Interviewer: The target is the phosphocarrier protein HPr from Bacillota: MTSKKYVIKNTIGLHARPAALFVKKAAEFESKIKVVKDDKEADAKSIISIMALGAVKGAEIVINANGDDSESAVEALVELLDSFAE

The starting antibody Fv, numbered sequentially along each chain, is: VH: QVQLQQSGPRLVRPSQTLSLTCAISGDSISAGFRAWSWIRQSPSRGLEWLGRTIYFLFWLDDYAVSVKSRITVNPDTSRNQFTLQLNSVTPEDTALYYCARSDLDDETRIYGFEYWGQGTLVTVSS VL: QSALTQPASVSGSPGQSITISCTGTSSDVGRFNMVSWYQQHPDKAPKVLLYEVSKRPSGVSSRFSGSKSGNTASLTISGLQAEDQADYHCSSFASNNLDVFGGGTKLTVL

In silico complex, binder last:
Amino acid sequence: MTSKKYVIKNTIGLHARPAALFVKKAAEFESKIKVVKDDKEADAKSIISIMALGAVKGAEIVINANGDDSESAVEALVELLDSFAE
Amino acid sequence: QVQLQQSGPRLVRPSQTLSLTCAISGDSISAGFRAWSWIRQSPSRGLEWLGRTIYFLFWLDDYAVSVKSRITVNPDTSRNQFTLQLNSVTPEDTALYYCARSDLDDETRIYGFEYWGQGTLVTVSS
Amino acid sequence: QSALTQPASVSGSPGQSITISCTGTSSDVGRFNMVSWYQQHPDKAPKVLLYEVSKRPSGVSSRFSGSKSGNTASLTISGLQAEDQADYHCSSFASNNLDVFGGGTKLTVL
Repeated sequence: MTSKKYVIKNTIGLHARPAALFVKKAAEFESKIKVVKDDKEADAKSIISIMALGAVKGAEIVINANGDDSESAVEALVELLDSFAE
Repeated sequence: QVQLQQSGPRLVRPSQTLSLTCAISGDSISAGFRAWSWIRQSPSRGLEWLGRTIYFLFWLDDYAVSVKSRITVNPDTSRNQFTLQLNSVTPEDTALYYCARSDLDDETRIYGFEYWGQGTLVTVSS
Repeated sequence: QSALTQPASVSGSPGQSITISCTGTSSDVGRFNMVSWYQQHPDKAPKVLLYEVSKRPSGVSSRFSGSKSGNTASLTISGLQAEDQADYHCSSFASNNLDVFGGGTKLTVL
């Protein structure tokens, strides 16, 4: 089980194309991955759930992964989040 | 203007496959950030969402648990339409079937079913 | 997947306000702000009234308003008119990535 806090840096956050890319990346991993914001939990492999979190710039999220590839999954997702342009 | 026009048979025999088509005008099925759903309605069960297909970078499908083993929703980008296939039907599948669109775009986002087809009453009977 | 619970029928007189409830669980109505309401007249397809709990599409009267508390969403119709007589349905997105509908409510305007 791997857990990481992250503060959203890009202007539109986890919406539209950033959300689609995040979900696509999460789907590459076998781990179960959840994203938590304000005590609400979303399946990282669900586009509708991720967009419904409302994670905009400045929002604090927690990425939780459980599975054999959990450390690689969280690292890849954080790297992807860092790569989003504003 | 977006319109959804349904077609397909009105009578299907038990154990056969129910196939319905929803033709789209005023929008593109491959535009992305739209969910294309099938919903049915019967007096005993009310409205029941059956499944959807979504295009965002790739196609995703979600199906209701009650029909998951029997249902397929297929996009057809060349004809700008999507279909419902429901296998092994029984009389309990008799219902008024609707197709519907949901918009998932950030600026015009509506998480509900914004556009509906006209409905197709399908009877499953011997 | 469980249907959302709505009262089977409600009634009111012209000019009054009425409220229709839609009760789900912490996995649907209580999980996200993704509740929608639909009006359906006889022999017609449903028409969306509200989305995201309380937002109105263009062309929907401000007499229709929505709210949510915990696992229960509410549709309020103020200034009832004869044309409001119809069936009303709620729906919610659920944490299992599925959509669920309520059983529907028949509104009678006396």

Designer: All structures and binding outcomes here are computed predictions, not measurements.

Interviewer: How do tyrosine in place of VL Phe93 and glycine in place of VL Asn97 look for binding?

Designer: Poor; predicted binding deteriorates. In the starting design, Phe93 rests against HPr Ile48 and Ser49, while Asn97 hydrogen-bonds to HPr Ser46 and Ser49. Glycine has no side chain to make those bonds, but the variant cannot be placed reliably, so that explanation is tentative. The start remains our template, the best design so far.

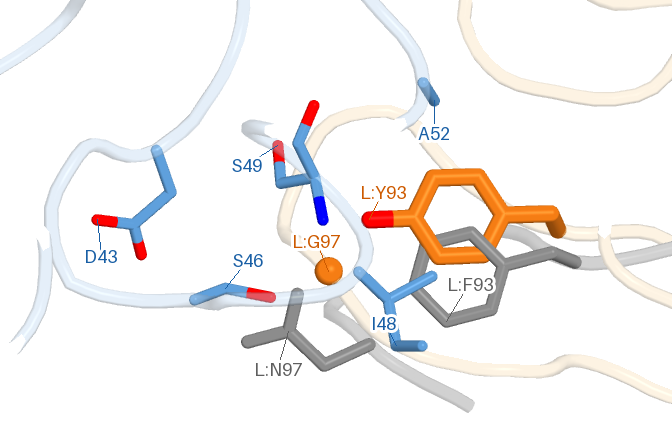
VL Tyr93 and Gly97 replacing Phe93 and Asn97, with HPr Ser46, Ile48 and Ser49; old side chains are gray, new ones orange and target residues blue. Here and below, any dashes link polar atoms that lie close in one sampled model; the description keeps to bonds found in a majority of the models.

Interviewer: Do methionine in place of VH Leu60 and leucine in place of VL Met34 favour binding or disfavour it?

Designer: They favour it in the prediction, and both enter the template. VH Met60 keeps leucine's contact with HPr Ile47. VL Leu34 stays against HPr Ala52 but gives up Ile48, and VL Asn97 gains a hydrogen bond to HPr Asp43. The reshaped hydrophobic surface may fit better, though neither mutation can be credited alone.

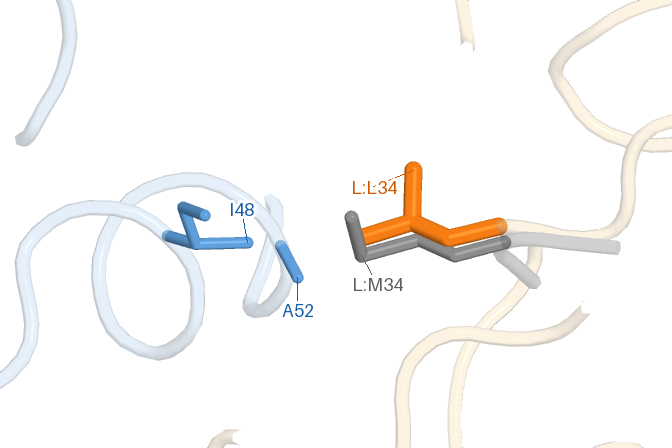
Leucine in place of VL Met34, with HPr Ile48 and Ala52.

Interviewer: Is the variant with isoleucine in place of VH Ala35 a stronger binder than the template?

Designer: Yes, it is predicted to be stronger, and it becomes the template. Alanine at this CDR-H1 position makes no consistent contact, whereas isoleucine reaches HPr Ile48. The larger branched side chain probably fills space beside that hydrophobic residue, outweighing the loss of the bond between VL Asn97 and HPr Asp43.

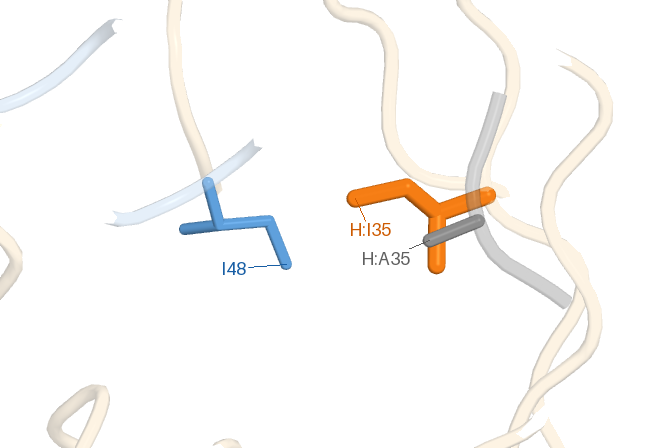
Isoleucine in place of VH Ala35, with HPr Ile48.

Interviewer: Predict the consequence of threonine in place of VL Arg31 for target engagement.

Designer: Probably no real change, so the template stands. Arginine hydrogen-bonds to HPr Ser49 and, through its backbone, to Lys40. Threonine only grazes HPr Lys40 and Glu41, while neighbouring VL Phe32 picks up HPr Ala42. Either arginine's bonds contribute little or the new contact compensates.

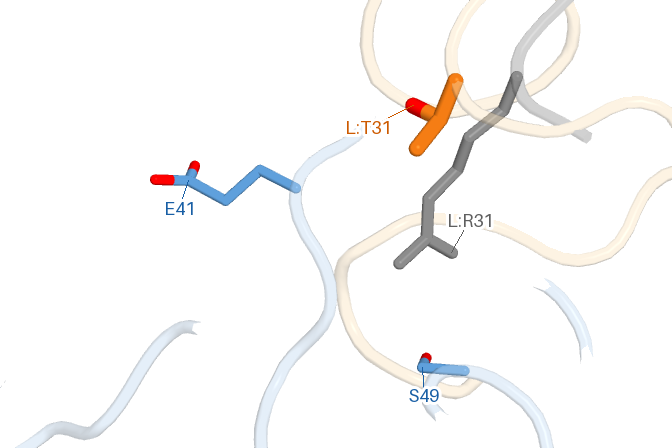
Threonine in place of VL Arg31, with HPr Glu41 and Ser49.

Interviewer: Would isoleucine in place of VL Gly30, with tyrosine in place of VL Leu34, help or hurt the interaction?

Designer: Hurt, and badly, by the prediction. Gly30 skims HPr Lys40, while isoleucine finds no lasting partner. Tyr34 keeps the contact with HPr Ala52 and hydrogen-bonds to its backbone, but the pose shifts: VL Phe32 loses HPr Ser49 and Ala52, and VH Phe33 loses HPr Ala16. Extra bulk at either position may unseat CDR-L1.

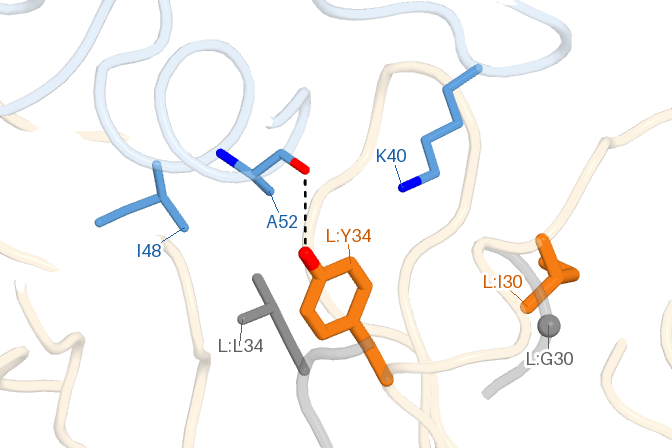
VL Ile30 and Tyr34 replacing Gly30 and Leu34, with HPr Lys40, Ile48 and Ala52.

Interviewer: Would a variant with threonine in place of VH Ile110 and tryptophan in place of VL Phe93 bind less well than the template?

Designer: Yes, it is expected to bind far less well. Threonine loses isoleucine's faint contact with HPr Met51 and Ala52. Tryptophan retains HPr Ile48 and adds a hydrogen bond to Ser49, so the contacts do not readily explain such a large drop.

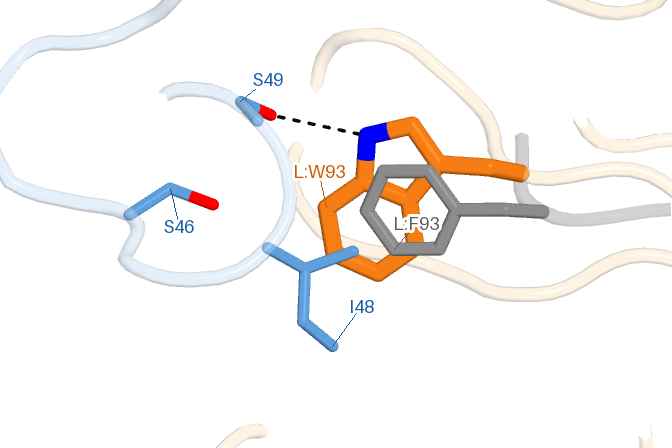
Tryptophan in place of VL Phe93, with HPr Ser46, Ile48 and Ser49.

Interviewer: How does valine in place of VL Phe32 look for binding?

Designer: Poor; modelled binding weakens. The phenylalanine ring lies against HPr Ser49 and Ala52, whereas valine makes no stable contact. It is probably too short to reach that helix from CDR-L1, and the template keeps phenylalanine.

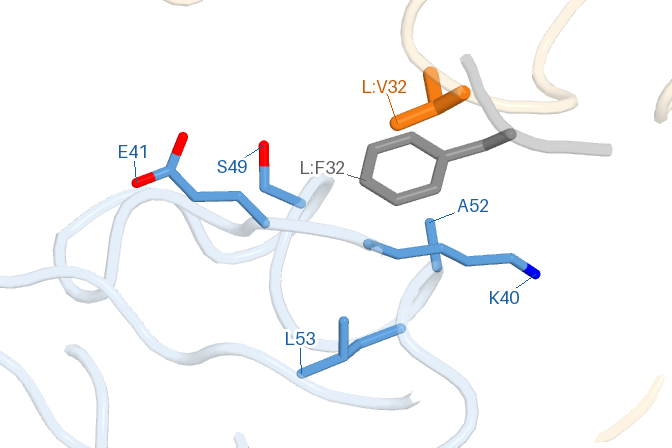
Valine in place of VL Phe32, with HPr Lys40, Ser49, Ala52 and Leu53.

Interviewer: Does alanine in place of VL Asn97 favour binding or disfavour it?

Designer: It disfavours predicted binding. Asparagine hydrogen-bonds to HPr Ser46, which alanine's methyl group can only brush. Elsewhere, VH Leu57 gains HPr Arg17 and VH Phe33 loses HPr Ala16. As a lone mutation, this suggests that a polar partner for that serine matters.

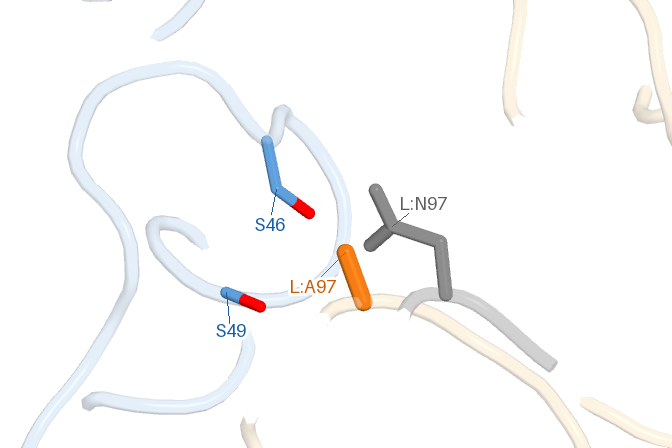
Alanine in place of VL Asn97, with HPr Ser46 and Ser49.

Interviewer: Is the variant with glycine in place of VH Leu57 and tyrosine in place of VL Phe93 stronger than the template?

Designer: No, computed binding is about equivalent, so neither is kept. Glycine gives up leucine's contacts with HPr Ala20 and Leu21, and VH Met60 loses HPr Ile47. Tyrosine keeps a ring against HPr Ile48 and adds hydrogen bonds to Ser46 and Ser49. Polar gains may offset hydrophobic losses, or both may be small.

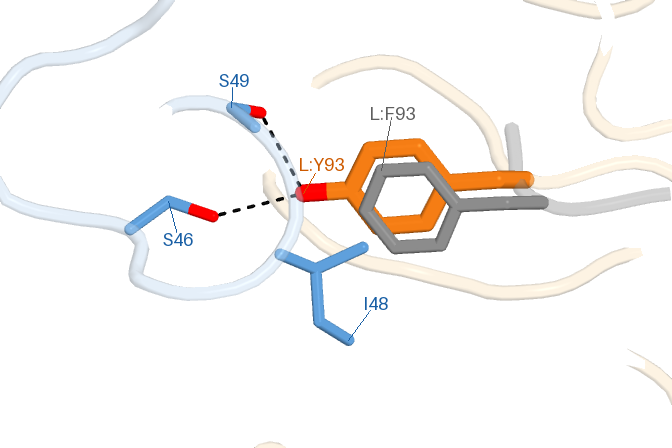
Tyrosine in place of VL Phe93, with HPr Ser46, Ile48 and Ser49.

Interviewer: What do you predict for engagement with leucine in place of VL Gly30 and serine in place of VL Phe93?

Designer: Probably much weaker engagement. Leu30 loses glycine's slight contact with HPr Lys40, and Ser93 hardly reaches HPr Ile48, although VH Ile110 now meets that residue. Removing the aromatic ring is a plausible cause, but replacing a flexible glycine could also strain CDR-L1.

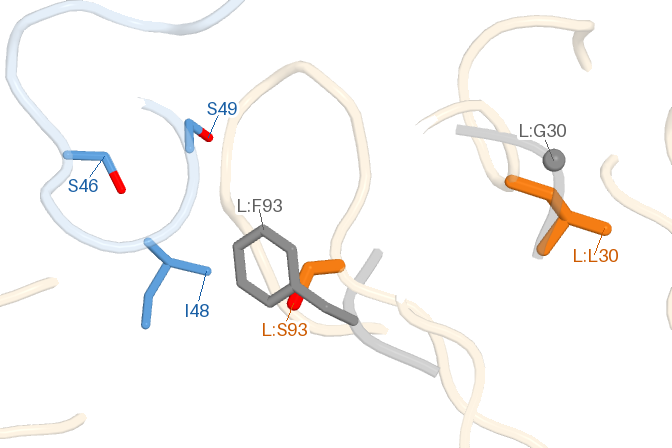
VL Leu30 and Ser93 replacing Gly30 and Phe93, with HPr Ser46, Ile48 and Ser49.

Interviewer: Would valine in place of VH Phe56, with glutamine in place of VL Phe32, help or hurt?

Designer: Neither, really, in the prediction, and the template is unchanged. Valine holds HPr Ala20 and Ile47 but loses Met51. Glutamine trades the ring's contacts with HPr Ser49 and Ala52 for hydrogen bonds to that serine's side chain and backbone. These may compensate, along with gains elsewhere such as a backbone bond from VH Asp106 to HPr His15.

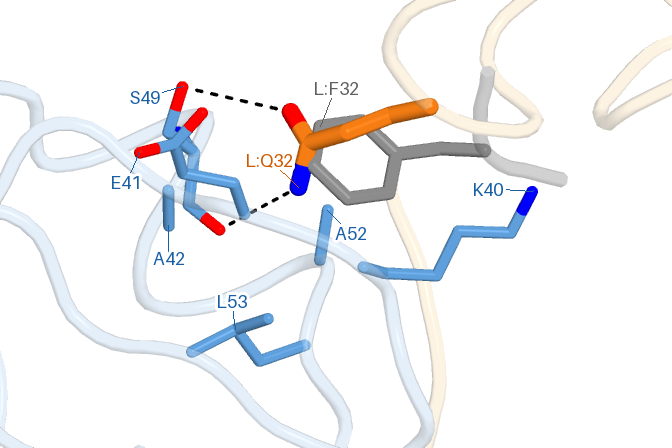
Glutamine in place of VL Phe32, with HPr Lys40, Ser49, Ala52 and Leu53.

Interviewer: Would a variant with leucine in place of VH Met60 and glycine in place of VL Asn97 bind less well?

Designer: Yes, far less well, as modelled. Leucine still meets HPr Ile47, but glycine forfeits the hydrogen bond to HPr Ser46. Other contacts rearrange, with losses at HPr Ala16, Ala20 and Ser49. The earlier alanine variant makes the missing asparagine a likely contributor, though leucine may share the blame.

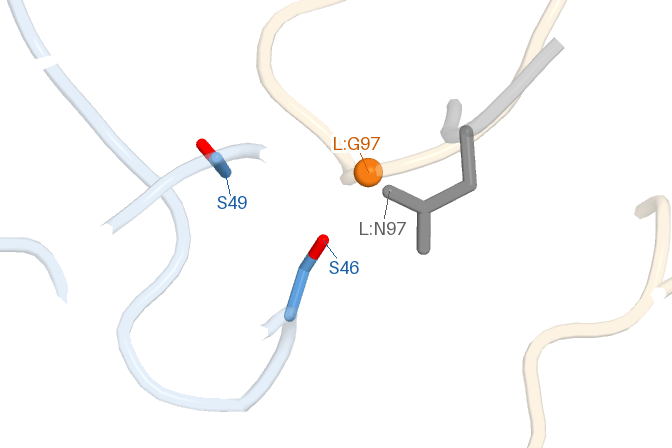
Glycine in place of VL Asn97, with HPr Ser46 and Ser49.

Interviewer: How do methionine in place of VH Phe56 and valine in place of VL Leu98 look?

Designer: Promising: predicted binding improves, and both join the template. Methionine preserves the ring's contacts with HPr Ala20, Ile47 and Met51 and adds Ala16. Its flexible chain may follow this nonpolar, helical surface more closely. Neither residue at VL 98 engages HPr consistently, but an indirect contribution cannot be excluded.

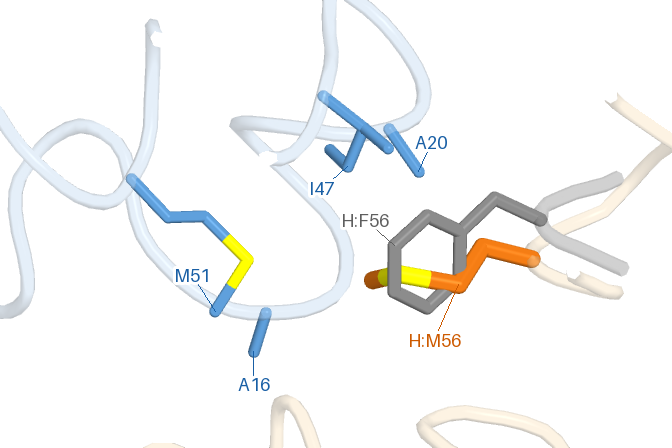
Methionine in place of VH Phe56, with HPr Ala16, Ala20, Ile47 and Met51.

Interviewer: Does arginine in place of VL Phe32 favour binding or disfavour it?

Designer: It is predicted to disfavour it. In this template, the ring nestles among HPr Lys40, Ser49, Ala52 and Leu53. Arginine only skims HPr Glu41 and Ser49, and VL Arg31 loses its bond to that serine. A positive charge probably suits this partly hydrophobic patch beside a lysine poorly.

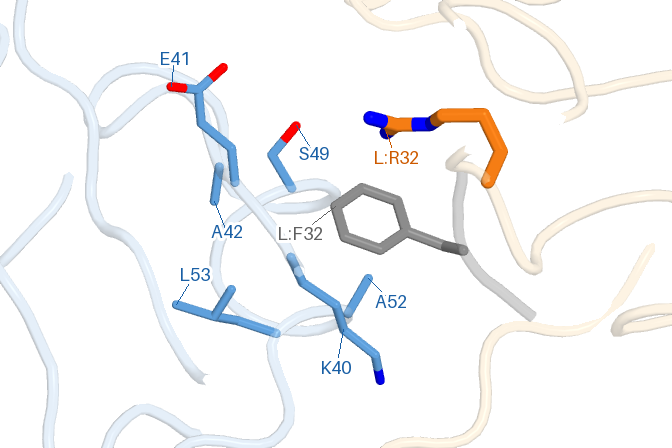
Arginine in place of VL Phe32, with HPr Lys40, Glu41, Ser49, Ala52 and Leu53.

Interviewer: Is the variant with aspartate in place of VL Asn97 a stronger binder?

Designer: No, it is expected to be about equivalent, so asparagine stays. The similarly shaped aspartate keeps the hydrogen bond to HPr Ser46 and also bonds to Ser49. However, its negative charge sits near HPr Asp43, and repulsion may cancel the gain.

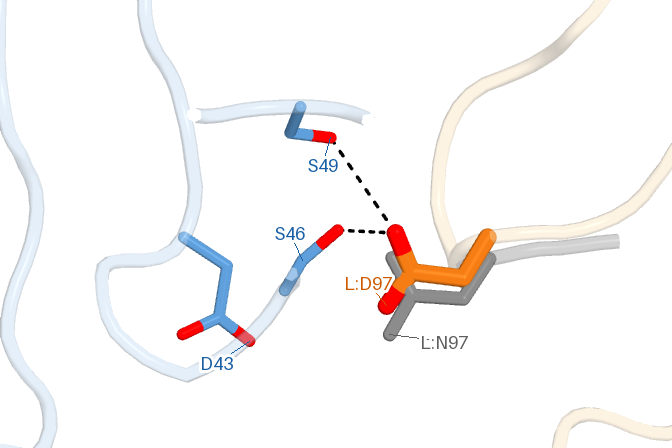
Aspartate in place of VL Asn97, with HPr Asp43, Ser46 and Ser49.

Interviewer: Predict the consequence of asparagine in place of VH Asp106 and phenylalanine in place of VH Tyr111.

Designer: Probably no change in engagement, and neither is carried forward. Asp106 has only glancing contact with HPr His15, Ala16 and Met51, as asparagine does with HPr Ile12 and Ala16. Neither ring at VH 111 touches the target consistently, so the charge and hydroxyl seem dispensable here.

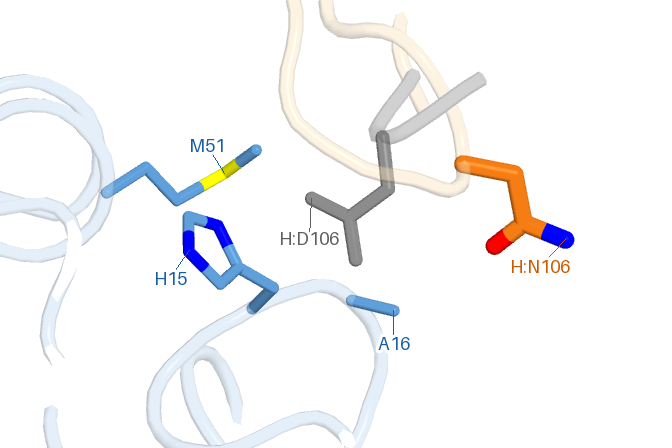
Asparagine in place of VH Asp106, with HPr His15, Ala16 and Met51.

Interviewer: Which design comes out best overall?

Designer: The one carrying VH Ile35, Met56 and Met60 with VL Leu34 and Val98. It has a confidently modelled interface and is predicted to bind far better than the start: VH: QVQLQQSGPRLVRPSQTLSLTCAISGDSISAGFRIWSWIRQSPSRGLEWLGRTIYMLFWMDDYAVSVKSRITVNPDTSRNQFTLQLNSVTPEDTALYYCARSDLDDETRIYGFEYWGQGTLVTVSS VL: QSALTQPASVSGSPGQSITISCTGTSSDVGRFNLVSWYQQHPDKAPKVLLYEVSKRPSGVSSRFSGSKSGNTASLTISGLQAEDQADYHCSSFASNNVDVFGGGTKLTVL

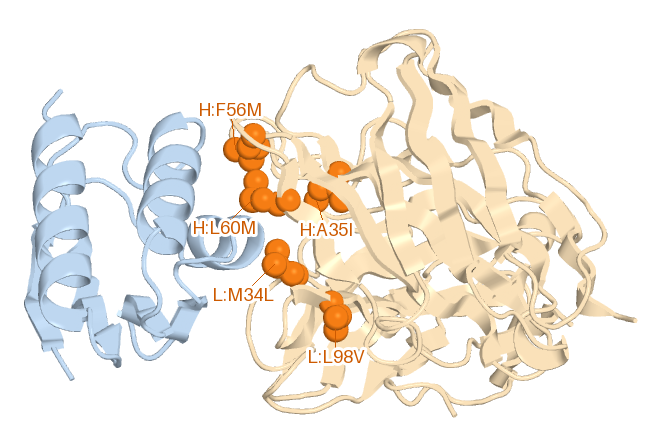
The whole final complex, with HPr pale blue, the antibody pale orange and side chains that differ from the start as orange spheres.

Interviewer: What does this target want from a binder?

Designer: The predictions favour hydrophobic coverage of its helices. VH Ile35, Arg52 and Ile54 join VL Phe93 around HPr Ile48, with the clearest evidence for isoleucine over alanine at VH 35. Flexible, nonpolar VH Met56 spans HPr Ala16, Ala20, Ile47 and Met51, VH Met60 adjoins HPr Ile47, and VL Leu34 covers HPr Ala52, though each is supported only as part of a pair.

Near HPr Ser46 and Ser49, they favour a hydrogen-bonding asparagine or aspartate at VL 97 and phenylalanine at VL 32 and 93. Glutamine at 32 and tyrosine at 93 each appear tolerable in a particular pairing.

They disfavour valine or arginine at VL 32 and losing the polar side chain at VL 97. Paired mutations also caution against bulk at VL 30, tyrosine at VL 34, threonine at VH 110, and serine or tryptophan at VL 93. Added hydrogen bonds do not by themselves promise better predicted binding; the favoured designs extend hydrophobic contact while keeping a polar partner for HPr Ser46.